The target was a DUF2835 domain-containing protein from Thiohalophilus sp.

Target sequence (residues written without a prefix): MQQITFSLDLSGGQCEKYYAGRVRYVQVQSDDGRQVRFPARALLPYIGHDGVYGRFVLQLDAGNRLIALERLC

Starting antibody Fv (heavy chain H:, light chain L:, each numbered sequentially): VH: QVQLVQSGAEVKKPGSSVKVSCKASGYTFTSLYFNWVRQAPGQGLEWIGQISLSDGKTNYNAKFQGRVTITVDKSTTTAYMELSSLRSEDTAVYFCAGETSGSGTGAMFYWGQGTTVTVSS VL: DIQMTQSPSSLSASVGDRVTITCKASQDISNYLAWYQQKPGKAPKFLIYYAKLPAWGVPDRFSGSGSGTDFTLTISSLQPEDFATYFCQQIYSTPWTFGQGTKLEIK

In silico complex, binder last:
Amino acid sequence: MQQITFSLDLSGGQCEKYYAGRVRYVQVQSDDGRQVRFPARALLPYIGHDGVYGRFVLQLDAGNRLIALERLC
Amino acid sequence: QVQLVQSGAEVKKPGSSVKVSCKASGYTFTSLYFNWVRQAPGQGLEWIGQISLSDGKTNYNAKFQGRVTITVDKSTTTAYMELSSLRSEDTAVYFCAGETSGSGTGAMFYWGQGTTVTVSS
Amino acid sequence: DIQMTQSPSSLSASVGDRVTITCKASQDISNYLAWYQQKPGKAPKFLIYYAKLPAWGVPDRFSGSGSGTDFTLTISSLQPEDFATYFCQQIYSTPWTFGQGTKLEIK
Repeated sequence: MQQITFSLDLSGGQCEKYYAGRVRYVQVQSDDGRQVRFPARALLPYIGHDGVYGRFVLQLDAGNRLIALERLC
Repeated sequence: QVQLVQSGAEVKKPGSSVKVSCKASGYTFTSLYFNWVRQAPGQGLEWIGQISLSDGKTNYNAKFQGRVTITVDKSTTTAYMELSSLRSEDTAVYFCAGETSGSGTGAMFYWGQGTTVTVSS
Repeated sequence: DIQMTQSPSSLSASVGDRVTITCKASQDISNYLAWYQQKPGKAPKFLIYYAKLPAWGVPDRFSGSGSGTDFTLTISSLQPEDFATYFCQQIYSTPWTFGQGTKLEIK
């Protein structure tokens, strides 16, 4: 199991553009500089009225499949 | 992957109290709201109240204010709902439901299995 | 308090039908609306966020639309497993309130 940490700072409008039907994946830069992507629907539980903000961990299996996306703070 | 597990069914007499627990498991959280929602037999969903895990702030439906107390234990990530002065119309399934947005939007992504509370004489 | 009114209260339909369920709010709630599916004996399942954003694992036949006061849940081609009660919920302000539910029965 691999853990990748990153920050998100997406307004409500930016979140909607991800879901406007054309972007199925969110791409982020991890704290250690890697480009990582995950399914946009994984973000949904963390969306509030003002968007998505905070620190997150992405947990991946040995095949780099998403196990979990979890907010740290 | 967030799981909510509730305490077991209860049979209560009118005038007594019931306390239902809801343990969250999965990854460690700093931004979880527990909501309590009930459903009488054959009826719709009724929100009772919510509590923030991070600061313990509660918000109750005025219908239940004075009879309900919602608490949380951060060390076990467990919420409790206590309803007092029970009446037969309090017979329902009581659900806990979780929200992880961090802002208490009321969007209940995770649901416990429900706890049946029966109030009968 | 924001009142949520669903219609119809119940509905019978056949496999393959297009089904539409409406939800009206007593005030403008922007797009702050969620939809839930509940099967008998089970907890509600989160279906749609912010009026139109499907949750993980929700089949593509489910879609939501609307803003302001009028909202719609559509099932484009009804399947046998869609027999359930559907609830809308405003996520605008406390107290959180639900519509009374729409029971969908398969003919």

Nothing here was measured at the bench: the structures and all effects on binding are a model's predictions.

Here's what L:L53R did to this binder: it sharply lowered predicted affinity. In the starting design, this CDR-L2 leucine lay against the target's helical residues Y19 and L44. With arginine, the complex could not be modelled reliably, so there were no new contacts to inspect. A positive charge was probably a poor fit for a hydrophobic patch that also had the target's R41 nearby. The starting design remained the running best.

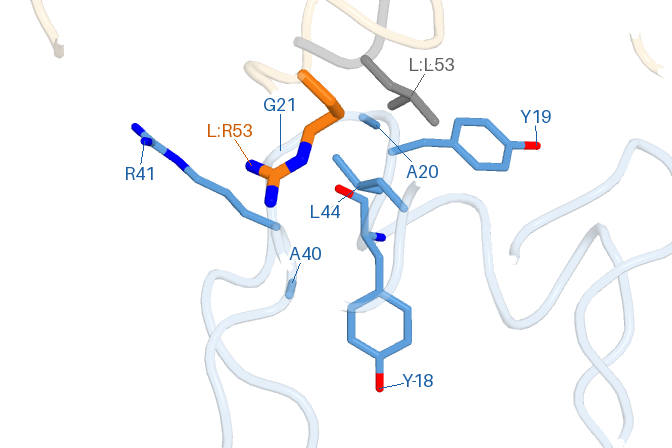
L:L53R near Y19, R41 and L44, with the old side chain in gray, the new one in orange and target residues in blue. In every panel, a dashed line is a polar contact in that particular model; some don't hold up in repeat predictions, and the text doesn't count them.

With L:P54W on the binder, predicted affinity fell far below the running best. The proline, also in CDR-L2, had rested against R41, and the tryptophan version gave no trustworthy bound structure. Proline is compact and restricts the backbone, so the mutation may have cost the loop its shape, crowded the site, or both. It was dropped.

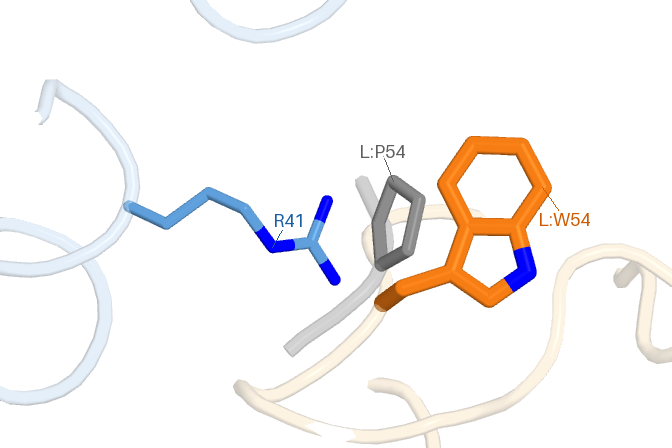
L:P54W and the target's R41.

H:S101A weakened predicted binding and was not kept. This CDR-H3 serine had used its backbone to hydrogen bond with R71 and with the backbone of P45. Alanine has the same backbone groups, yet its binding mode was left uncertain. The contacts don't explain that, though the serine hydroxyl may have helped hold the loop in position.

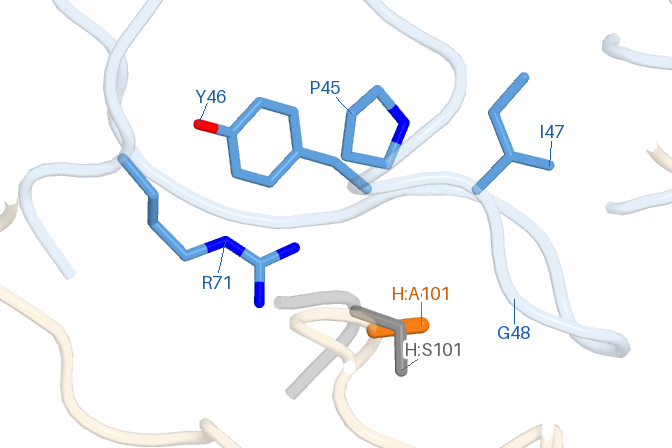
H:S101A with P45, Y46 and R71.

The next design, H:G102N, raised predicted affinity. The glycine in CDR-H3 had only grazed R71. Asparagine reached the target's strands, lying against Y53 and hydrogen bonding to both the Y53 backbone and R71. Its amide can donate and accept hydrogen bonds, which likely suited this mix of partners. Elsewhere, H:Y27 gained a hydrogen bond to Y46, while H:S101 lost its bond to R71 and L:Y50 lost contact with I47. This design became the running best.

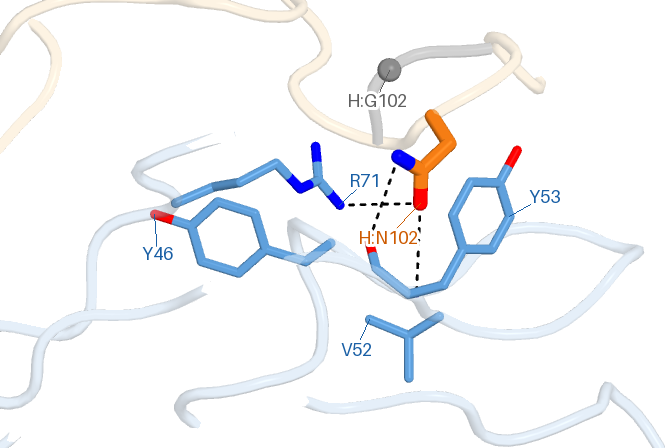
H:G102N with Y46, V52, Y53 and R71.

For L:N31H, computed affinity roughly matched the running best. Asparagine and histidine at this CDR-L1 position both made only marginal contact with Y19, so the side chain seemed too peripheral for the swap to matter. The asparagine stayed.

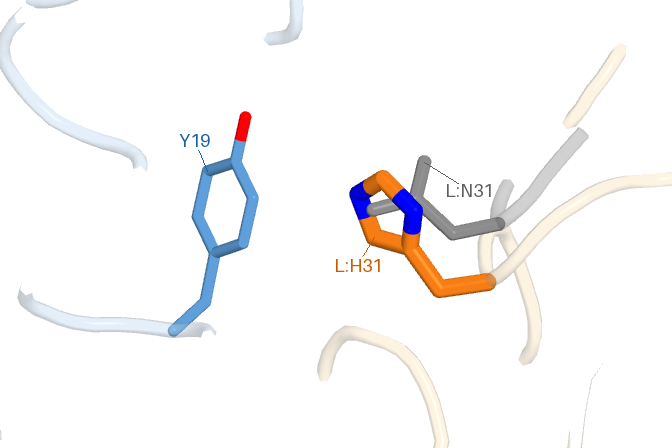
L:N31H and the target's Y19.

L:Y92D improved predicted binding and joined H:G102N in the running best. The CDR-L3 tyrosine had hardly reached the target's H49, and the aspartate was no more engaged. A negative charge near a histidine might have helped, but the contacts offered no explanation for the gain.

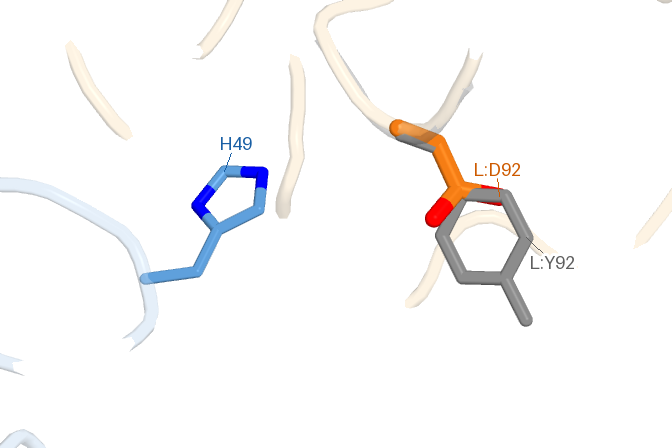
L:Y92D and the target's H49.

Here's what L:L53V did: it left predicted affinity about unchanged. In the running best, the leucine touched Y18 as well as Y19 and L44. The shorter valine kept Y19 and L44 but let go of Y18, and the salt bridge from L:D60 to R41 disappeared too. Unlike arginine, valine preserved the hydrophobic character of the position, which was apparently enough to break even. Leucine was retained.

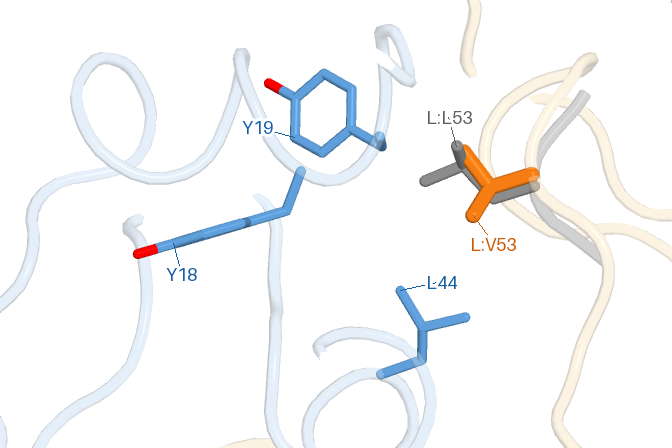
L:L53V with Y18, Y19 and L44.

With L:Y49F, modelled affinity decreased steeply relative to the running best. This framework tyrosine, just ahead of CDR-L2, had sat against L44 and hydrogen bonded to the backbone of I47. Phenylalanine still touched L44 and added contact with I47, but without a hydroxyl it could not make the bond. L:I91 also stopped packing against H49. Hydrophobic contact seemed a poor substitute for the hydrogen bond, and the mutation was discarded.

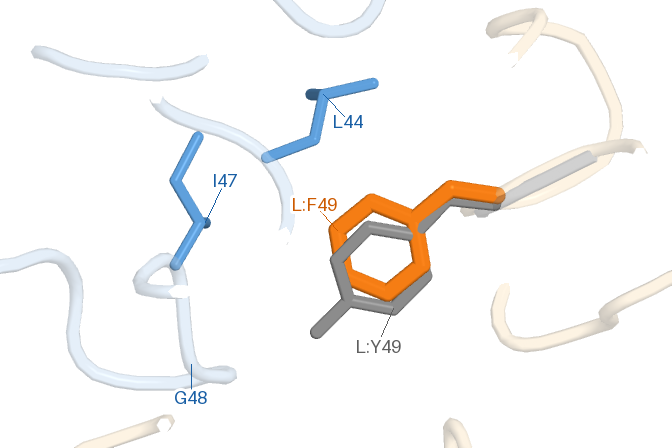
L:Y49F with L44, I47 and G48.

H:T105Q greatly weakened predicted binding and was not carried forward. The CDR-H3 threonine had nestled against G48 and H49 in the target's loop. Glutamine kept that contact and added hydrogen bonds to H49, including its backbone, which looks attractive if you inspect only the mutated residue. However, H:T30 lost its contact with C73, and the L:D60 salt bridge to R41 went as well. One possible reading is that making room for the longer side chain shifted the fit across the interface.

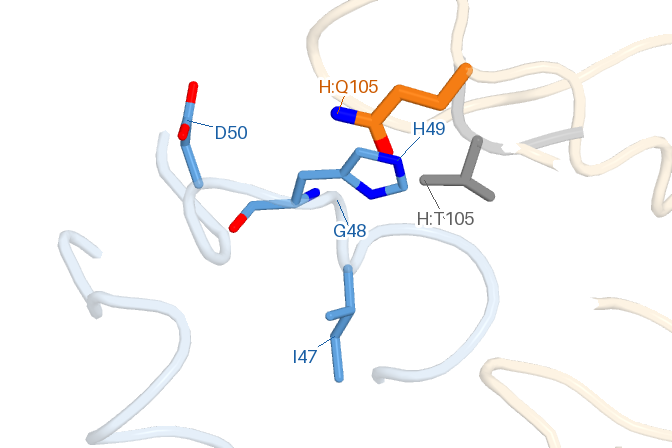
H:T105Q with I47, G48, H49 and D50.

Back at the CDR-H3 serine, H:S101V lowered predicted affinity by a wide margin. In the running best, the serine still made its backbone-to-backbone hydrogen bond with P45, but with valine no dependable complex emerged. Like alanine, valine lacks the hydroxyl, and it adds branching right beside the backbone. Together the two results suggested that the loop needed a small, polar residue here, and serine stayed.

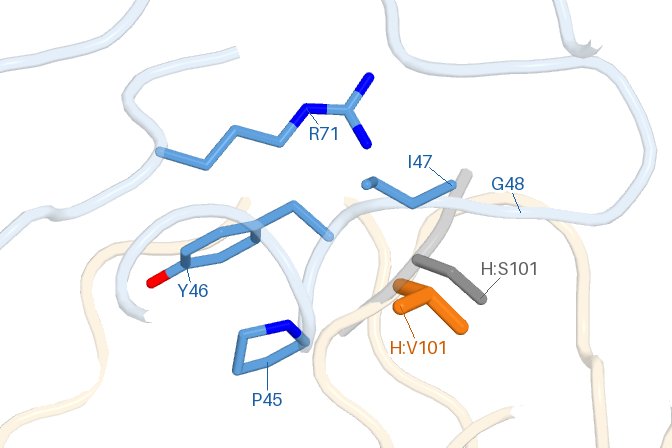
H:S101V with P45, Y46 and R71.

The L:Y49I design came out far below the running best in predicted affinity. Isoleucine kept the contact with L44 but lost the hydrogen bond to the I47 backbone. Its neighbor L:Y50 picked up a bond to that backbone while giving one up to H49, and H:Y110 came away from P45. Both replacements for L:Y49 had now kept hydrophobic contact and still fared badly, which pointed to the tyrosine hydroxyl as the feature that mattered. The tyrosine was kept.

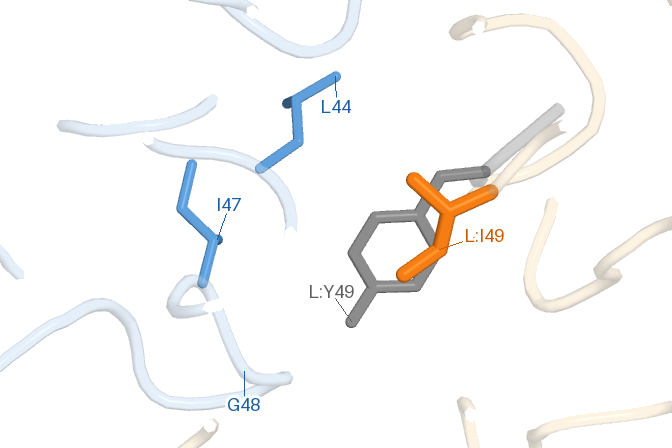
L:Y49I with L44, I47 and G48.

L:L53W improved predicted binding. Leucine had covered Y18, Y19 and L44, and tryptophan held on to those while extending to A40, R41 and I47. The framework residue L:F46 also came into contact with L44. The broad indole ring probably filled this largely hydrophobic surface more completely, without bringing arginine's charge. The L:D60 salt bridge to R41 was lost, as it had been with valine, so it appeared dispensable. L:L53W was added to H:G102N and L:Y92D in the running best.

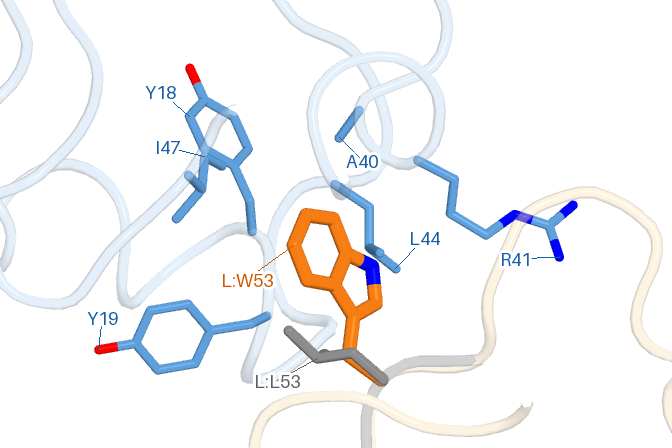
L:L53W with Y18, Y19, A40, R41, L44 and I47.

Here's what L:Y50L did: it cut predicted affinity severely. This CDR-L2 tyrosine had lain against Y19 and H49, with hydrogen bonds to H49 and to the backbone of G48 and H49. Leucine, with neither a ring nor a hydroxyl, kept only the Y19 contact. L:F46 also lost L44, and L:W53 lost R41. The tyrosine had likely been a main anchor on the target's loop, and it stayed in place.

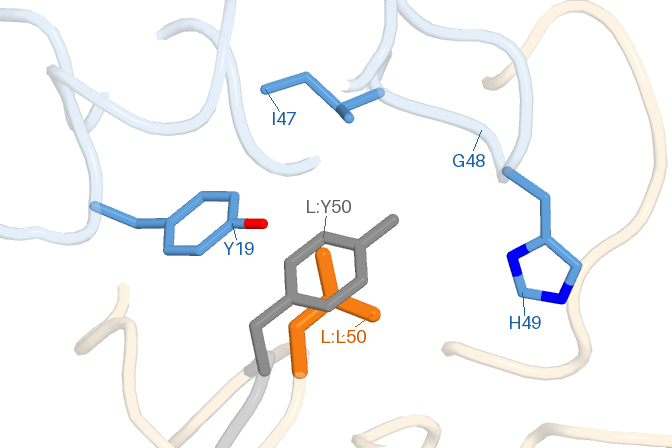
L:Y50L with Y19, I47, G48 and H49.

With H:T30S, expected affinity was about level with the running best. Threonine in CDR-H1 had touched C73, the last residue of the target sequence, and serine did the same. The extra methyl group seemed to contribute little, and the running best was unchanged.

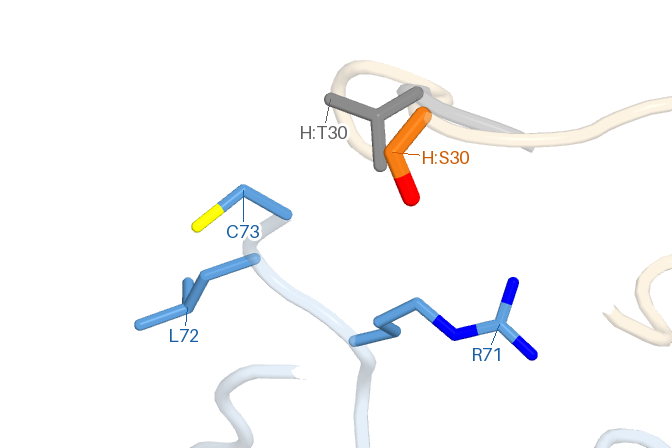
H:T30S with R71, L72 and C73.

H:Y27R weakened predicted binding and was set aside. The CDR-H1 tyrosine had rested against E70. Arginine kept that contact and hydrogen bonded to Y46, but it formed no salt bridge with the glutamate despite the opposite charges. On the light chain, L:F46 lost contact with L44. A flexible, charged side chain may have been a poorer fit than the ring, although the local contacts did not clearly account for the drop.

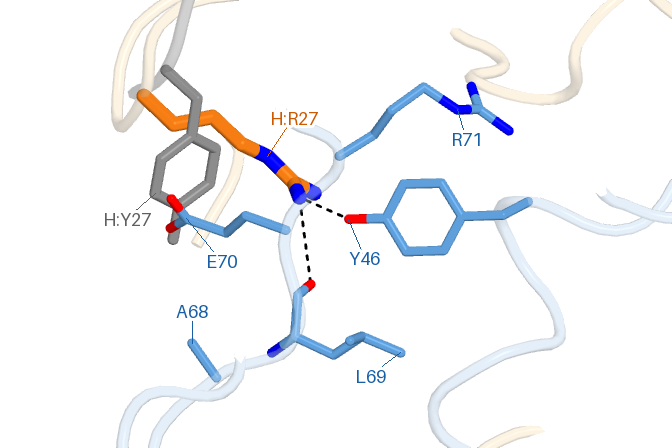
H:Y27R with Y46, E70 and R71.

Swapping in L:I91Y lowered predicted affinity drastically. The CDR-L3 isoleucine had pressed against H49 and hydrogen bonded to it through its own backbone. Tyrosine still touched H49, but that bond was gone, along with the bonds from L:Y50 to G48 and H49. The bulkier ring probably disturbed the arrangement around the histidine, and a new contact between L:Y49 and Y19 did not make up for it. Isoleucine was retained.

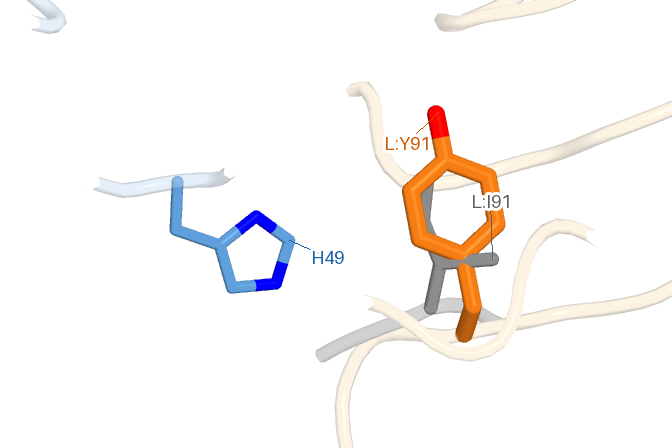
L:I91Y and the target's H49.

For H:T105L, computed affinity was far lower than in the running best. Threonine had fitted against G48 and H49, whereas the leucine design could not be placed on the target with any certainty. Polar glutamine and nonpolar leucine had both done badly here, so the shared problem was plausibly their greater length, or the loss of threonine's branched, hydroxyl-bearing shape. This mutation was dropped too.

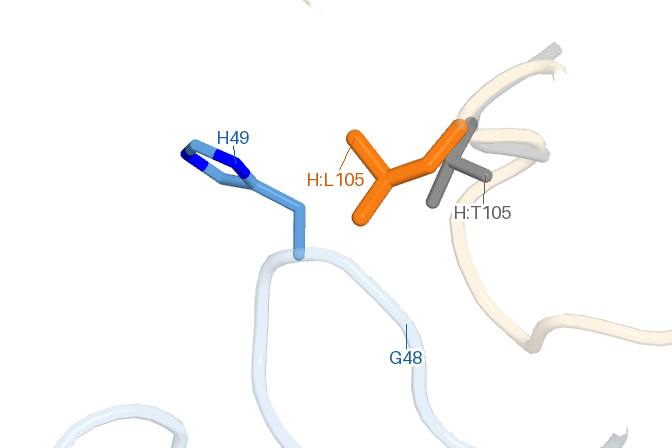
H:T105L with G48 and H49.

The best design overall carried H:G102N, L:Y92D and L:L53W. Its predicted binding was far better than that of the starting design, and its interface was modelled with confidence.

Final sequence: VH: QVQLVQSGAEVKKPGSSVKVSCKASGYTFTSLYFNWVRQAPGQGLEWIGQISLSDGKTNYNAKFQGRVTITVDKSTTTAYMELSSLRSEDTAVYFCAGETSNSGTGAMFYWGQGTTVTVSS VL: DIQMTQSPSSLSASVGDRVTITCKASQDISNYLAWYQQKPGKAPKFLIYYAKWPAWGVPDRFSGSGSGTDFTLTISSLQPEDFATYFCQQIDSTPWTFGQGTKLEIK

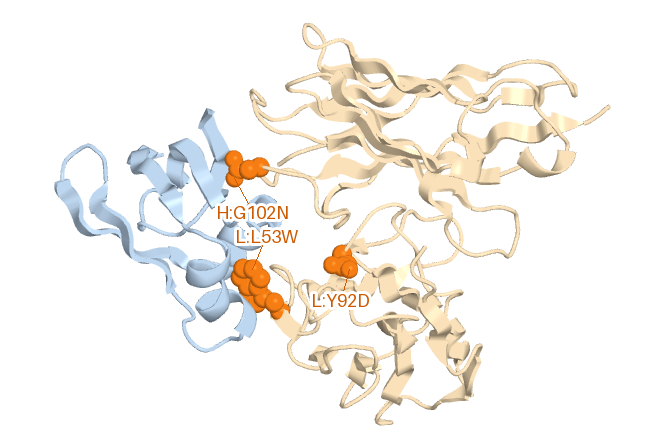
The final complex, with the target in pale blue, the binder in pale orange and the side chains that differ from the start as orange spheres.

For this target, the predictions favored a binder that secured the I47–H49 loop with well-placed hydrogen bonds and covered the neighboring helical surface with hydrophobic side chains. At the loop, that meant tyrosines at L:49 and L:50, isoleucine at L:91 and a compact threonine at H:105. On the surface around Y18, Y19 and L44, position L:53 did best with an uncharged, hydrophobic residue: valine matched leucine, and tryptophan beat it. CDR-H3 was favored with serine at H:101, bonding to the P45 backbone, and asparagine at H:102, reaching Y53 and R71. Aspartate was preferred to tyrosine at L:92 for unclear reasons, while H:30 and L:31 tolerated the swaps tried.

The predictions argued against replacing the tyrosines at L:49 and L:50 with nonpolar residues, putting arginine at L:53 or H:27, trading H:S101 for alanine or valine, and adding bulk at L:54, L:91 or H:105. They also cautioned against judging a mutation only by the hydrogen bonds it adds, since H:T105Q and H:Y27R both added some and still lost predicted affinity.